Client: My target is a fructokinase from Bacteroidota, possibly just one domain: MVNQQMTDELLRVASENPDGFTINVNTFQPVTHGWAVALLETQNCFGREGAMKVIDVALKKTAGIVGGWNNQGDYYFDAVLIVESESEATRLGIENEQIGIYEIHTNRYKDLLT

The starting antibody Fv is: VH: EVQLVESGGGLIQPGGSLRLSCVVSGFTISDNFMSWIRQAPGKGLEWVSVILRSGNTIYADSVKGRFTISRDSSQNTLYLQMNSLRAEDTAVYYCARLRSSNNAWGQGTLVTVSS VL: DIQMTQSPSPLSASVGDRVTITCQASQDVFNLLNWYQQKPGKAPKLLIHDASKLEAGVPSRFSGSGSGTDFTFTISSLQPEDIATYYCQQMMSPQATFGGGTKVEIK

Here is the predicted structure of the unmutated complex.
Amino acid sequence: MVNQQMTDELLRVASENPDGFTINVNTFQPVTHGWAVALLETQNCFGREGAMKVIDVALKKTAGIVGGWNNQGDYYFDAVLIVESESEATRLGIENEQIGIYEIHTNRYKDLLT
Amino acid sequence: EVQLVESGGGLIQPGGSLRLSCVVSGFTISDNFMSWIRQAPGKGLEWVSVILRSGNTIYADSVKGRFTISRDSSQNTLYLQMNSLRAEDTAVYYCARLRSSNNAWGQGTLVTVSS
Amino acid sequence: DIQMTQSPSPLSASVGDRVTITCQASQDVFNLLNWYQQKPGKAPKLLIHDASKLEAGVPSRFSGSGSGTDFTFTISSLQPEDIATYYCQQMMSPQATFGGGTKVEIK
């Protein structure tokens, strides 16, 4: 369920984390472990409108997990799958047409051939 | 139940055009990468083209500029428009949902390009 | 694109023999490699995904191994019904290219 309060809280988290974040919007707690794979459906989602869309997608498809990052003054959001297996994360990244996937607990980025 | 059914194959002269269709049931084509694979008589499998979930398309060099992959999500149907056909395009053409697991193939439709 | 080189082609063996087919990718595909069996007049059948994971209902005499660029497909004891052509396919790229195939025949 997406509401204005949840959107406001996500935007506040973004303002407090200018370098980026990965959180669960059901609890607003950080996600600290696993491979993060962004969904195709949330590509190029930024600003308040983007945040609302991403929360809706994440609640339906990624158990509420949302990632954010700042690019030149626009704060981008993604619905993010969290998986433990690198091979599963790679498959999901390819299926979501991602150029890469990210391992949270090691800060390791893996390029994909898309 | 997942089912892919190709149609539209036949005999055509070099330089001609043909459109293949693949009607899909059991899954939504726009949620998947959808591919055309061909196999010339007595030869191996050759990847031809893919349409991605985004709608972006990629082609084998041998068909680029002559073939166009497309889909109609309302009819759950994949297409391959083949123009400027050549003898070397003679093959059975398969429609496929290619995944690491749980992939699906149609039965194939024969295209013969002969003068 | 990623080129897949498959060997041997063809291969002749006797019933009961161990059969080994290799596949080499032109670049790293991790474990994202499928093996197919194709009998004449039929669409290919997926036997193994992710280099080593058997599809449901596939006999245990079939196995796969490898990662990166070098992969091996094995039939531990060849049966008459295993006469077919076998293909590898990489799944790392949306251009999911195939190896050239290995026709397995009984001597």
């Amino acid at each position: 369920m997406v509401n204005q309060q949840m959107t406001d809280e996500l935007l506040r988290v973004a303002s407090e984390n200018p370098d980026g974040f990965t959180i669960n919007v059901n609890t607003f707690q950080p996600v600290t472990h696993g491979w993060a794979v962004a969904l195709l459906e949330t590509q190029n989602c930024f600003g308040r409108e983007g945040a609302m869309k991403v929360i809706d997608v994440a609640l339906k498809k990624t158990a509420g997990i949302v990632g954010g990052w700042n690019n030149q003054g626009d704060y981008y959001f993604d619905a993010v799958l969290i998986v433990e297996s690198e091979s599963e994360a790679t498959r999901l990244g390819i299926e979501n047409e991602q150029i890469g996937i990210y391992e949270i607990h090691t800060n390791r980025y893996k390029d994909l051939l898309t | 139940e997942v089912q892919l059914v190709e149609s539209g194959g036949g005999l055509i002269q070099p330089g001609g055009s043909l459109r293949l269709s693949c009607v899909v049931s059991g899954f939504t084509i726009s949620d998947n990468f959808m591919s055309w694979i061909r196999q010339a008589p007595g030869k191996g499998l050759e990847w031809v083209s893919v349409i991605l979930r985004s709608g972006n398309t990629i082609y084998a060099d041998s068909v680029k500029g002559r073939f166009t992959i497309s889909r109609d999500s309302s009819q759950n149907t994949l297409y391959l428009q083949m123009n400027s056909l050549r003898a070397e395009d003679t093959a059975v053409y398969y429609c496929a949902r290619l995944r690491s697991s749980n992939n699906a193939w149609g039965q194939g439709t024969l295209v013969t390009v002969s003068s | 694109d990623i080129q897949m080189t498959q060997s041997p082609s063809p291969l002749s063996a006797s019933v009961g023999d161990r059969v080994t087919i290799t596949c080499q990718a032109s670049q790293d595909v991790f474990n994202l490699l499928n093996w197919y069996q194709q009998k004449p007049g039929k669409a290919p059948k997926l036997l193994i995904h992710d280099a080593s994971k058997l599809e449901a209902g596939v006999p245990s005499r079939f196995s796969g191994s490898g990662s990166g660029t070098d992969f091996t497909f094995t039939i531990s004891s060849l049966q008459p019904e295993d006469i077919a052509t076998y293909y590898c396919q990489q799944m790392m790229s949306p251009q999911a290219t195939f190896g050239g195939g290995t026709k397995v025949e009984i001597k």

Where does it sit?

Consultant: Everything I say about structures and binding comes from computed predictions, not measurements. Numbering is sequential along each chain. HC and LC mark the antibody's heavy and light chains, and unmarked residues are the target's.

The site covers a helix and nearby loops. HC F33, L52, R53 and S54 gather around the target's acidic E97. LC D50 forms a salt bridge with R91, and other LC residues rest against T90, K110, L113 and T114.

Client: What do HC N32→H and LC N31→S do?

Consultant: They are predicted to be tolerated, with no clear gain. HC 32 has no steady target contact as either residue, and LC 31 still only grazes S87. LC L32 gains packing against R91, but the starting design remains the incumbent, the best so far, on which each trial builds.

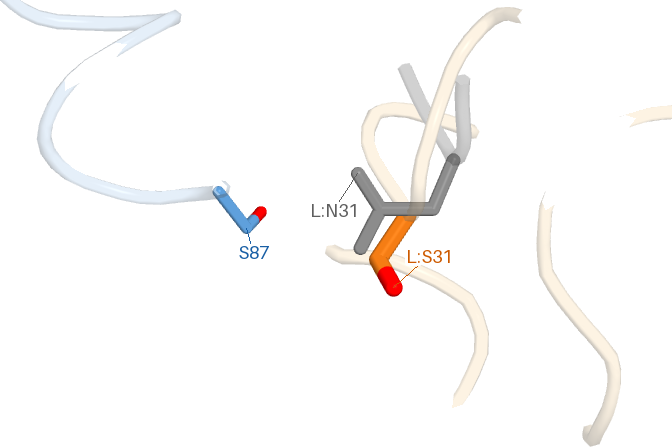
LC N31→S beside S87, with the old side chain gray, the new one orange and the target blue. In every panel, a dashed line is a polar contact in that particular model; the discussion ignores those that don't recur across predictions.

Client: What about HC S54→R with HC S100→Q?

Consultant: This pair is expected to hurt badly. In the incumbent, HC S54 hydrogen-bonds to E97 and HC S100 to R91. Longer side chains may not fit there, but the variant has no reliable pose from which to read new contacts.

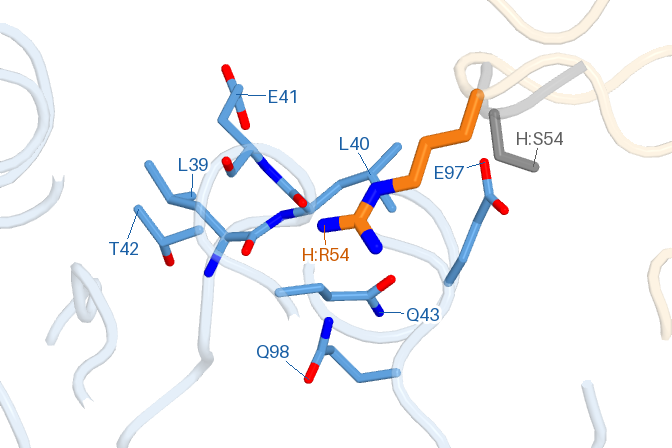
Overlay of HC S54→R near L40, Q43 and E97.

Client: And HC S54→R with LC F30→H?

Consultant: Affinity is expected to fall sharply. The substitutions alter an E97 hydrogen-bond partner and the ring lying against K110, and no dependable pose emerges. The recurring HC arginine is suspect, though never tested alone.

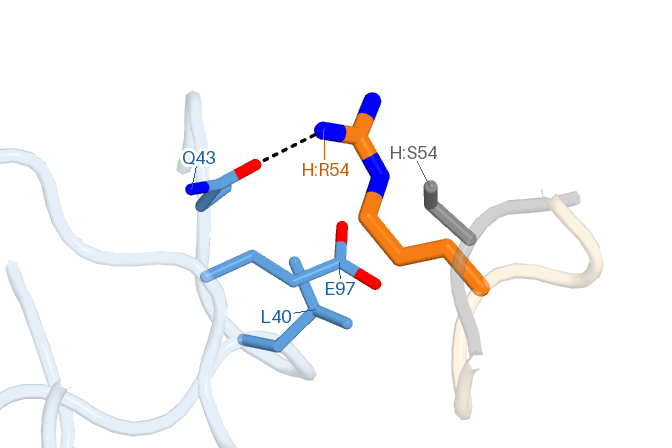
HC S54→R with L40, Q43 and E97.

Client: How do HC L52→M and LC D50→S fare?

Consultant: They are predicted to be very damaging. HC L52 normally leans on E97, and neutral serine cannot keep the LC D50 salt bridge to R91. With the variant's placement uncertain, either could be responsible.

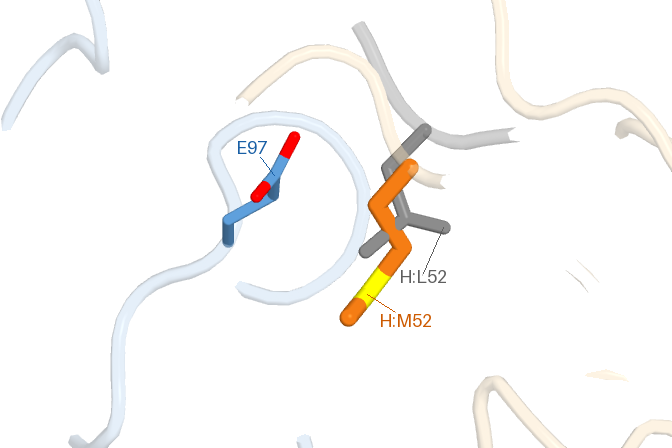
HC L52→M beside E97.

Client: What happens with HC S54→K and LC P94→A?

Consultant: These are expected to reduce affinity greatly. The original residues contact E97 and T114 respectively, and the new contacts are unresolved. Lysine might seem a natural partner for glutamate, but I infer that compact hydrogen bonding suits HC 54 better than a long, positive side chain.

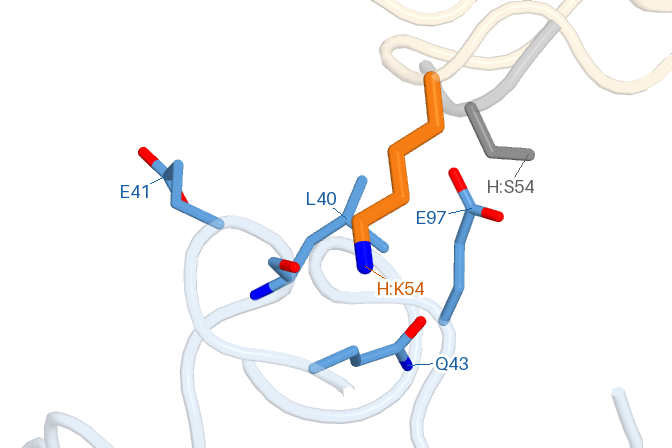
Overlay of HC S54→K near L40, E41, Q43 and E97.

Client: And HC F33→L with LC D50→K?

Consultant: That combination is predicted to be severely damaging. It removes an aromatic ring from I94, E95 and E97, and puts a positive charge where R91 had an acidic partner. Repulsion is plausible, though there is no trustworthy pose to show it.

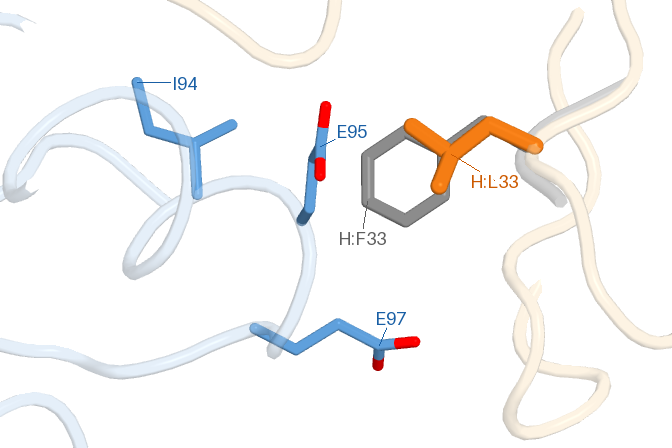
Overlay of HC F33→L against I94, E95 and E97.

Client: What of HC S100→D with LC D50→Q?

Consultant: This is expected to hurt. Both original residues contact R91, so the pair moves the acid from one chain to the other. The loss is milder than in the earlier LC D50 trials, perhaps through partial compensation, but the new arrangement is unclear.

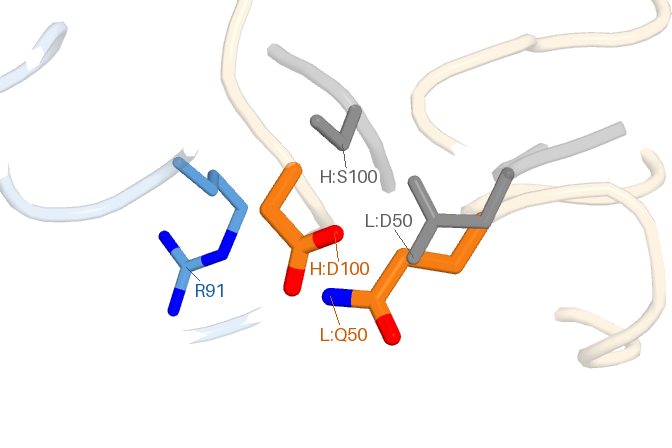
HC S100→D and LC D50→Q around R91.

Client: How about LC D50→T and LC P94→A?

Consultant: A large drop in affinity is expected. The charge facing R91 goes, as does the rigid proline against T114. The variant cannot be placed confidently, and the two effects cannot be separated.

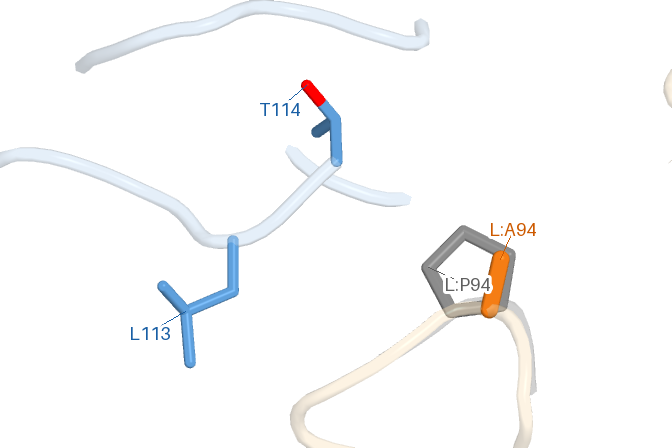
Overlay of LC P94→A near L113 and T114.

Client: And HC F33→L with LC L32→I?

Consultant: They are predicted to be highly damaging. LC L32 sits against T90, where isoleucine's different branching could matter, although no convincing pose shows this. Losing the HC F33 ring again accompanies a large setback, suggesting that its broad face is useful.

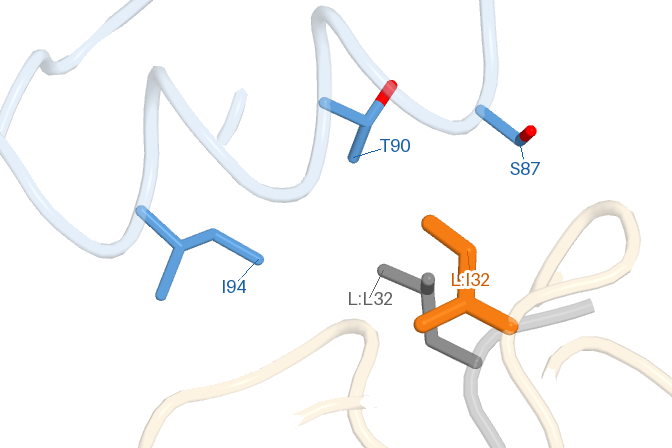
LC L32→I near S87, T90 and I94.

Client: What do LC N31→Q and LC M92→A do?

Consultant: Together they are expected to help, and this becomes the incumbent. LC 31 still just brushes S87, while LC 92 trades packing on T90 and L113 for light contact with I94 and L113. LC F30 now reaches T90 and LC L32 reaches R91, though HC S100 loses R91. Less bulk may let the light chain settle against the helix.

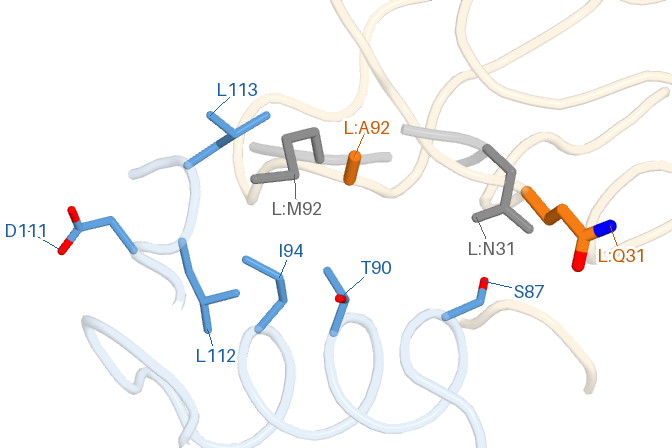
LC M92→A and LC N31→Q with S87, T90, I94 and L113.

Client: What about HC F33→Y and HC R53→S?

Consultant: These are expected to hurt greatly. In the incumbent, HC R53 touches L40, pairs with E41 and hydrogen-bonds to E95, N96 and E97. Serine probably cannot span that network, and tyrosine's hydroxyl may crowd the HC 33 site, but the resulting pose is unreliable.

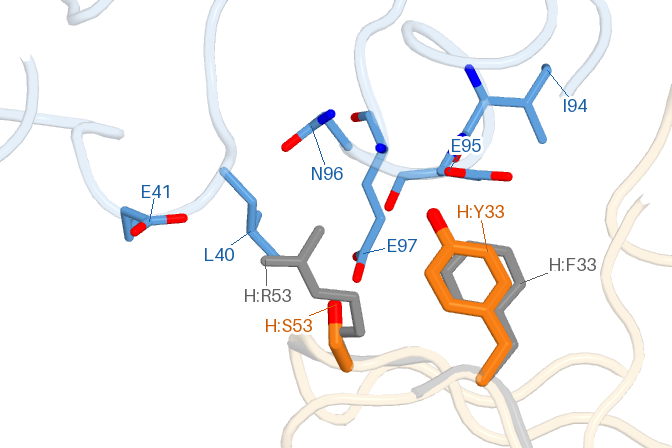
Overlay of HC F33→Y and HC R53→S near E41, I94, E95 and E97.

Client: And LC Q31→T with LC Q95→T?

Consultant: Predicted affinity is essentially unchanged, so the incumbent stays. LC T31 turns a glancing contact with S87 into a hydrogen bond, while LC 95 loses its faint contact with T114. An extra hydrogen bond need not improve a design.

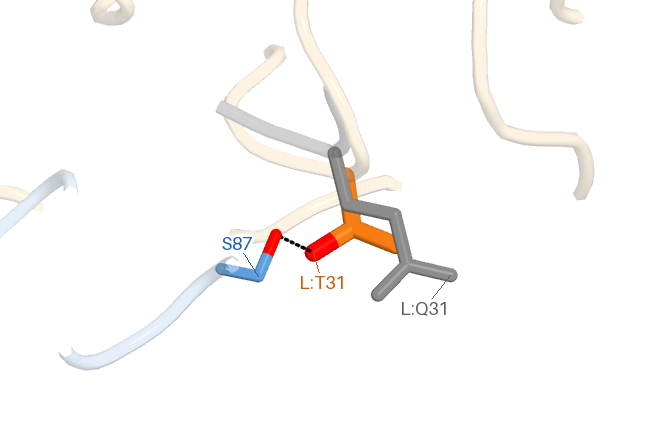
LC Q31→T beside S87.

Client: How do LC L32→Y and LC A92→L fare?

Consultant: They are expected to enhance affinity, and both are carried forward. Where LC L32 lay against T90 and R91, tyrosine packs against S87 and R91 and hydrogen-bonds to E88 and the S87 backbone. A ring with a polar tip seems suited to this polar helix. LC L92 also firms up contact with I94, and LC F30 leaves K110 and gains S87, so neither substitution gets sole credit.

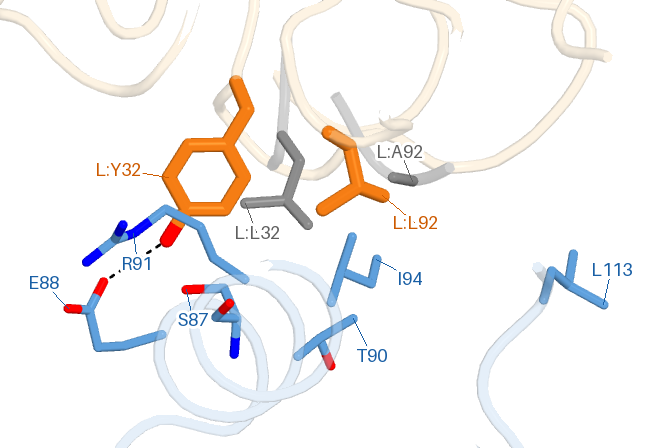
LC L32→Y and LC A92→L with S87, E88, R91 and I94.

Client: What happens with HC M34→I and LC Y32→D?

Consultant: The pair is predicted to be very damaging. HC M34 has no steady target contact, which points toward the tyrosine's loss: aspartate lacks its reach and may repel E88. Without a credible pose, an indirect effect of HC I34 remains possible.

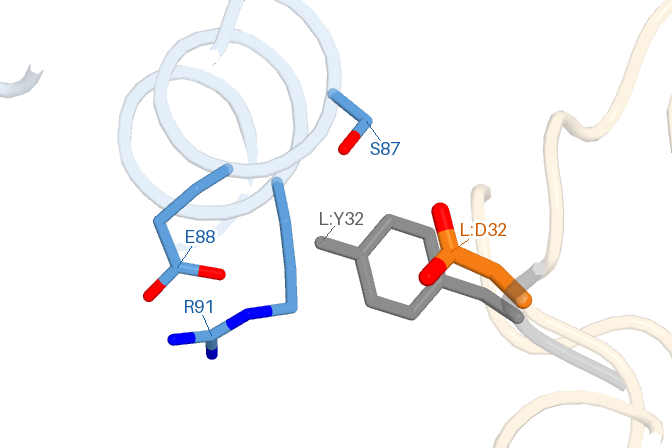
Overlay of LC Y32→D near S87, E88 and R91.

Client: And LC F30→Y with LC P94→H?

Consultant: This is expected to reduce affinity, leaving the incumbent in place. Both positions keep their packing, and they add hydrogen bonds, LC Y30 to E86 and K110, and LC H94 to the I94 backbone. However, HC R53 loses its bond to N96 and LC L92 comes off I94, which may outweigh the gains.

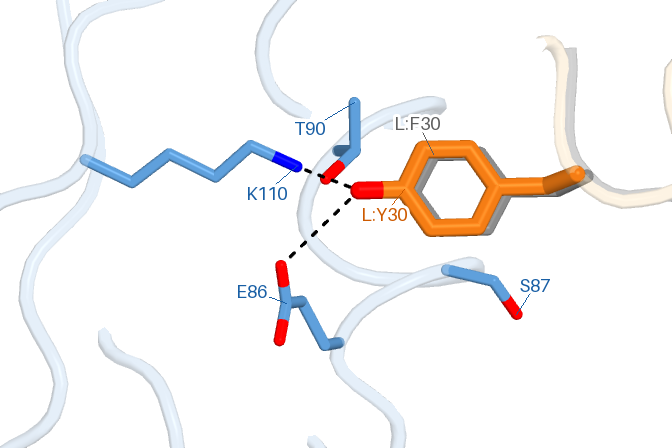
LC F30→Y with E86, S87, T90 and K110.

Client: What about LC L92→A with LC P94→H?

Consultant: This pairing is predicted to be advantageous and becomes the incumbent. Both old residues packed against I94. LC A92 now only skims the target, while LC H94 nestles among I94, E97 and L112 and hydrogen-bonds to the backbones of Q98 and L112. HC R53 exchanges its L40 and N96 contacts for salt bridges to E95 and E97, and HC I58 meets L113. Histidine may need the room alanine leaves, though the previous trial also differs at LC 30.

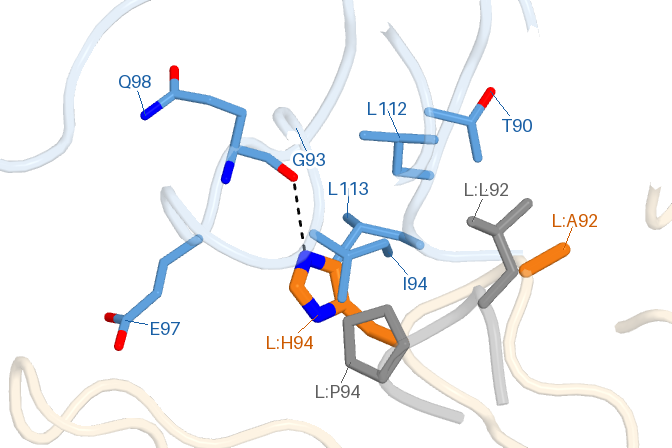
Overlay of LC P94→H and LC L92→A near I94, E97, Q98 and L112.

Client: And HC L52→P with HC R53→G?

Consultant: They are expected to hurt severely and are not kept. Glycine cannot form those salt bridges, and proline replaces the leucine against E97. Both could also distort the loop, and no reliable pose remains.

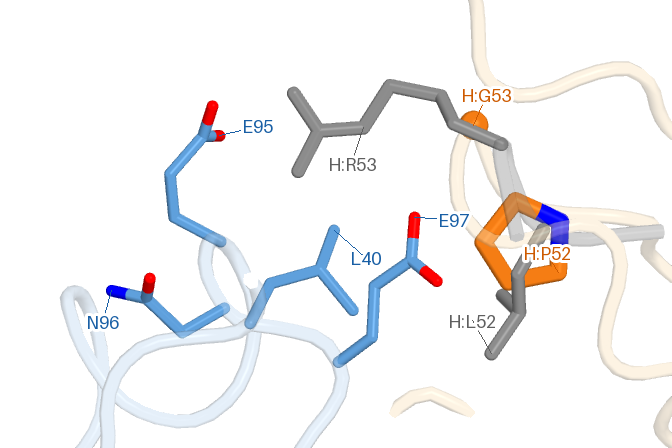
Overlay of HC R53→G and HC L52→P near E95, N96 and E97.

Client: Which design comes out best?

Consultant: The one carrying LC N31→Q, L32→Y, M92→A and P94→H, with HC unchanged. It is predicted to bind far better than the start, with a confidently modelled interface: VH: EVQLVESGGGLIQPGGSLRLSCVVSGFTISDNFMSWIRQAPGKGLEWVSVILRSGNTIYADSVKGRFTISRDSSQNTLYLQMNSLRAEDTAVYYCARLRSSNNAWGQGTLVTVSS VL: DIQMTQSPSPLSASVGDRVTITCQASQDVFQYLNWYQQKPGKAPKLLIHDASKLEAGVPSRFSGSGSGTDFTFTISSLQPEDIATYYCQQMASHQATFGGGTKVEIK

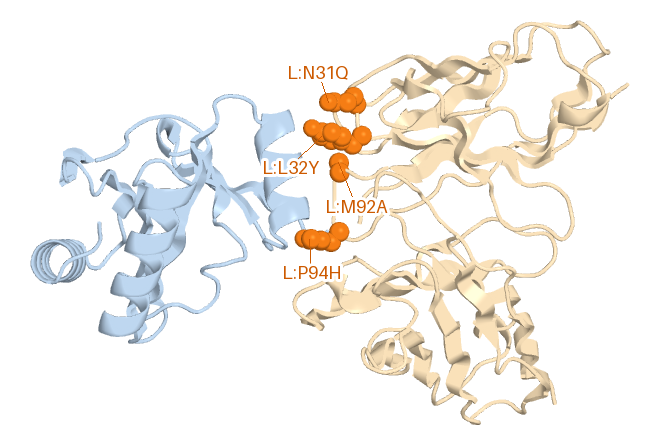
The final complex, with the target pale blue, the binder pale orange and side chains differing from the start as orange spheres.

Client: So what does this target want?

Consultant: Around I94, E95 and E97, the predictions favor aromatic HC F33, hydrophobic HC L52, positive HC R53 and small, hydrogen-bonding HC S54. Along the helix from E86 to R91, they favor rings at LC F30 and LC Y32, while LC 31 accepts several neutral polar residues. Near Q98 and L112, they favor LC H94 bonding to the target backbone, paired with a small LC A92.

They argue against long, positive side chains at HC 54, shortening HC R53, replacing HC F33 or putting an acid at LC 32. They also favor keeping LC D50: every trial replacing it fares worse, although its salt bridge is absent from the final model. Because the substitutions all come in pairs, these single-position preferences remain inferences.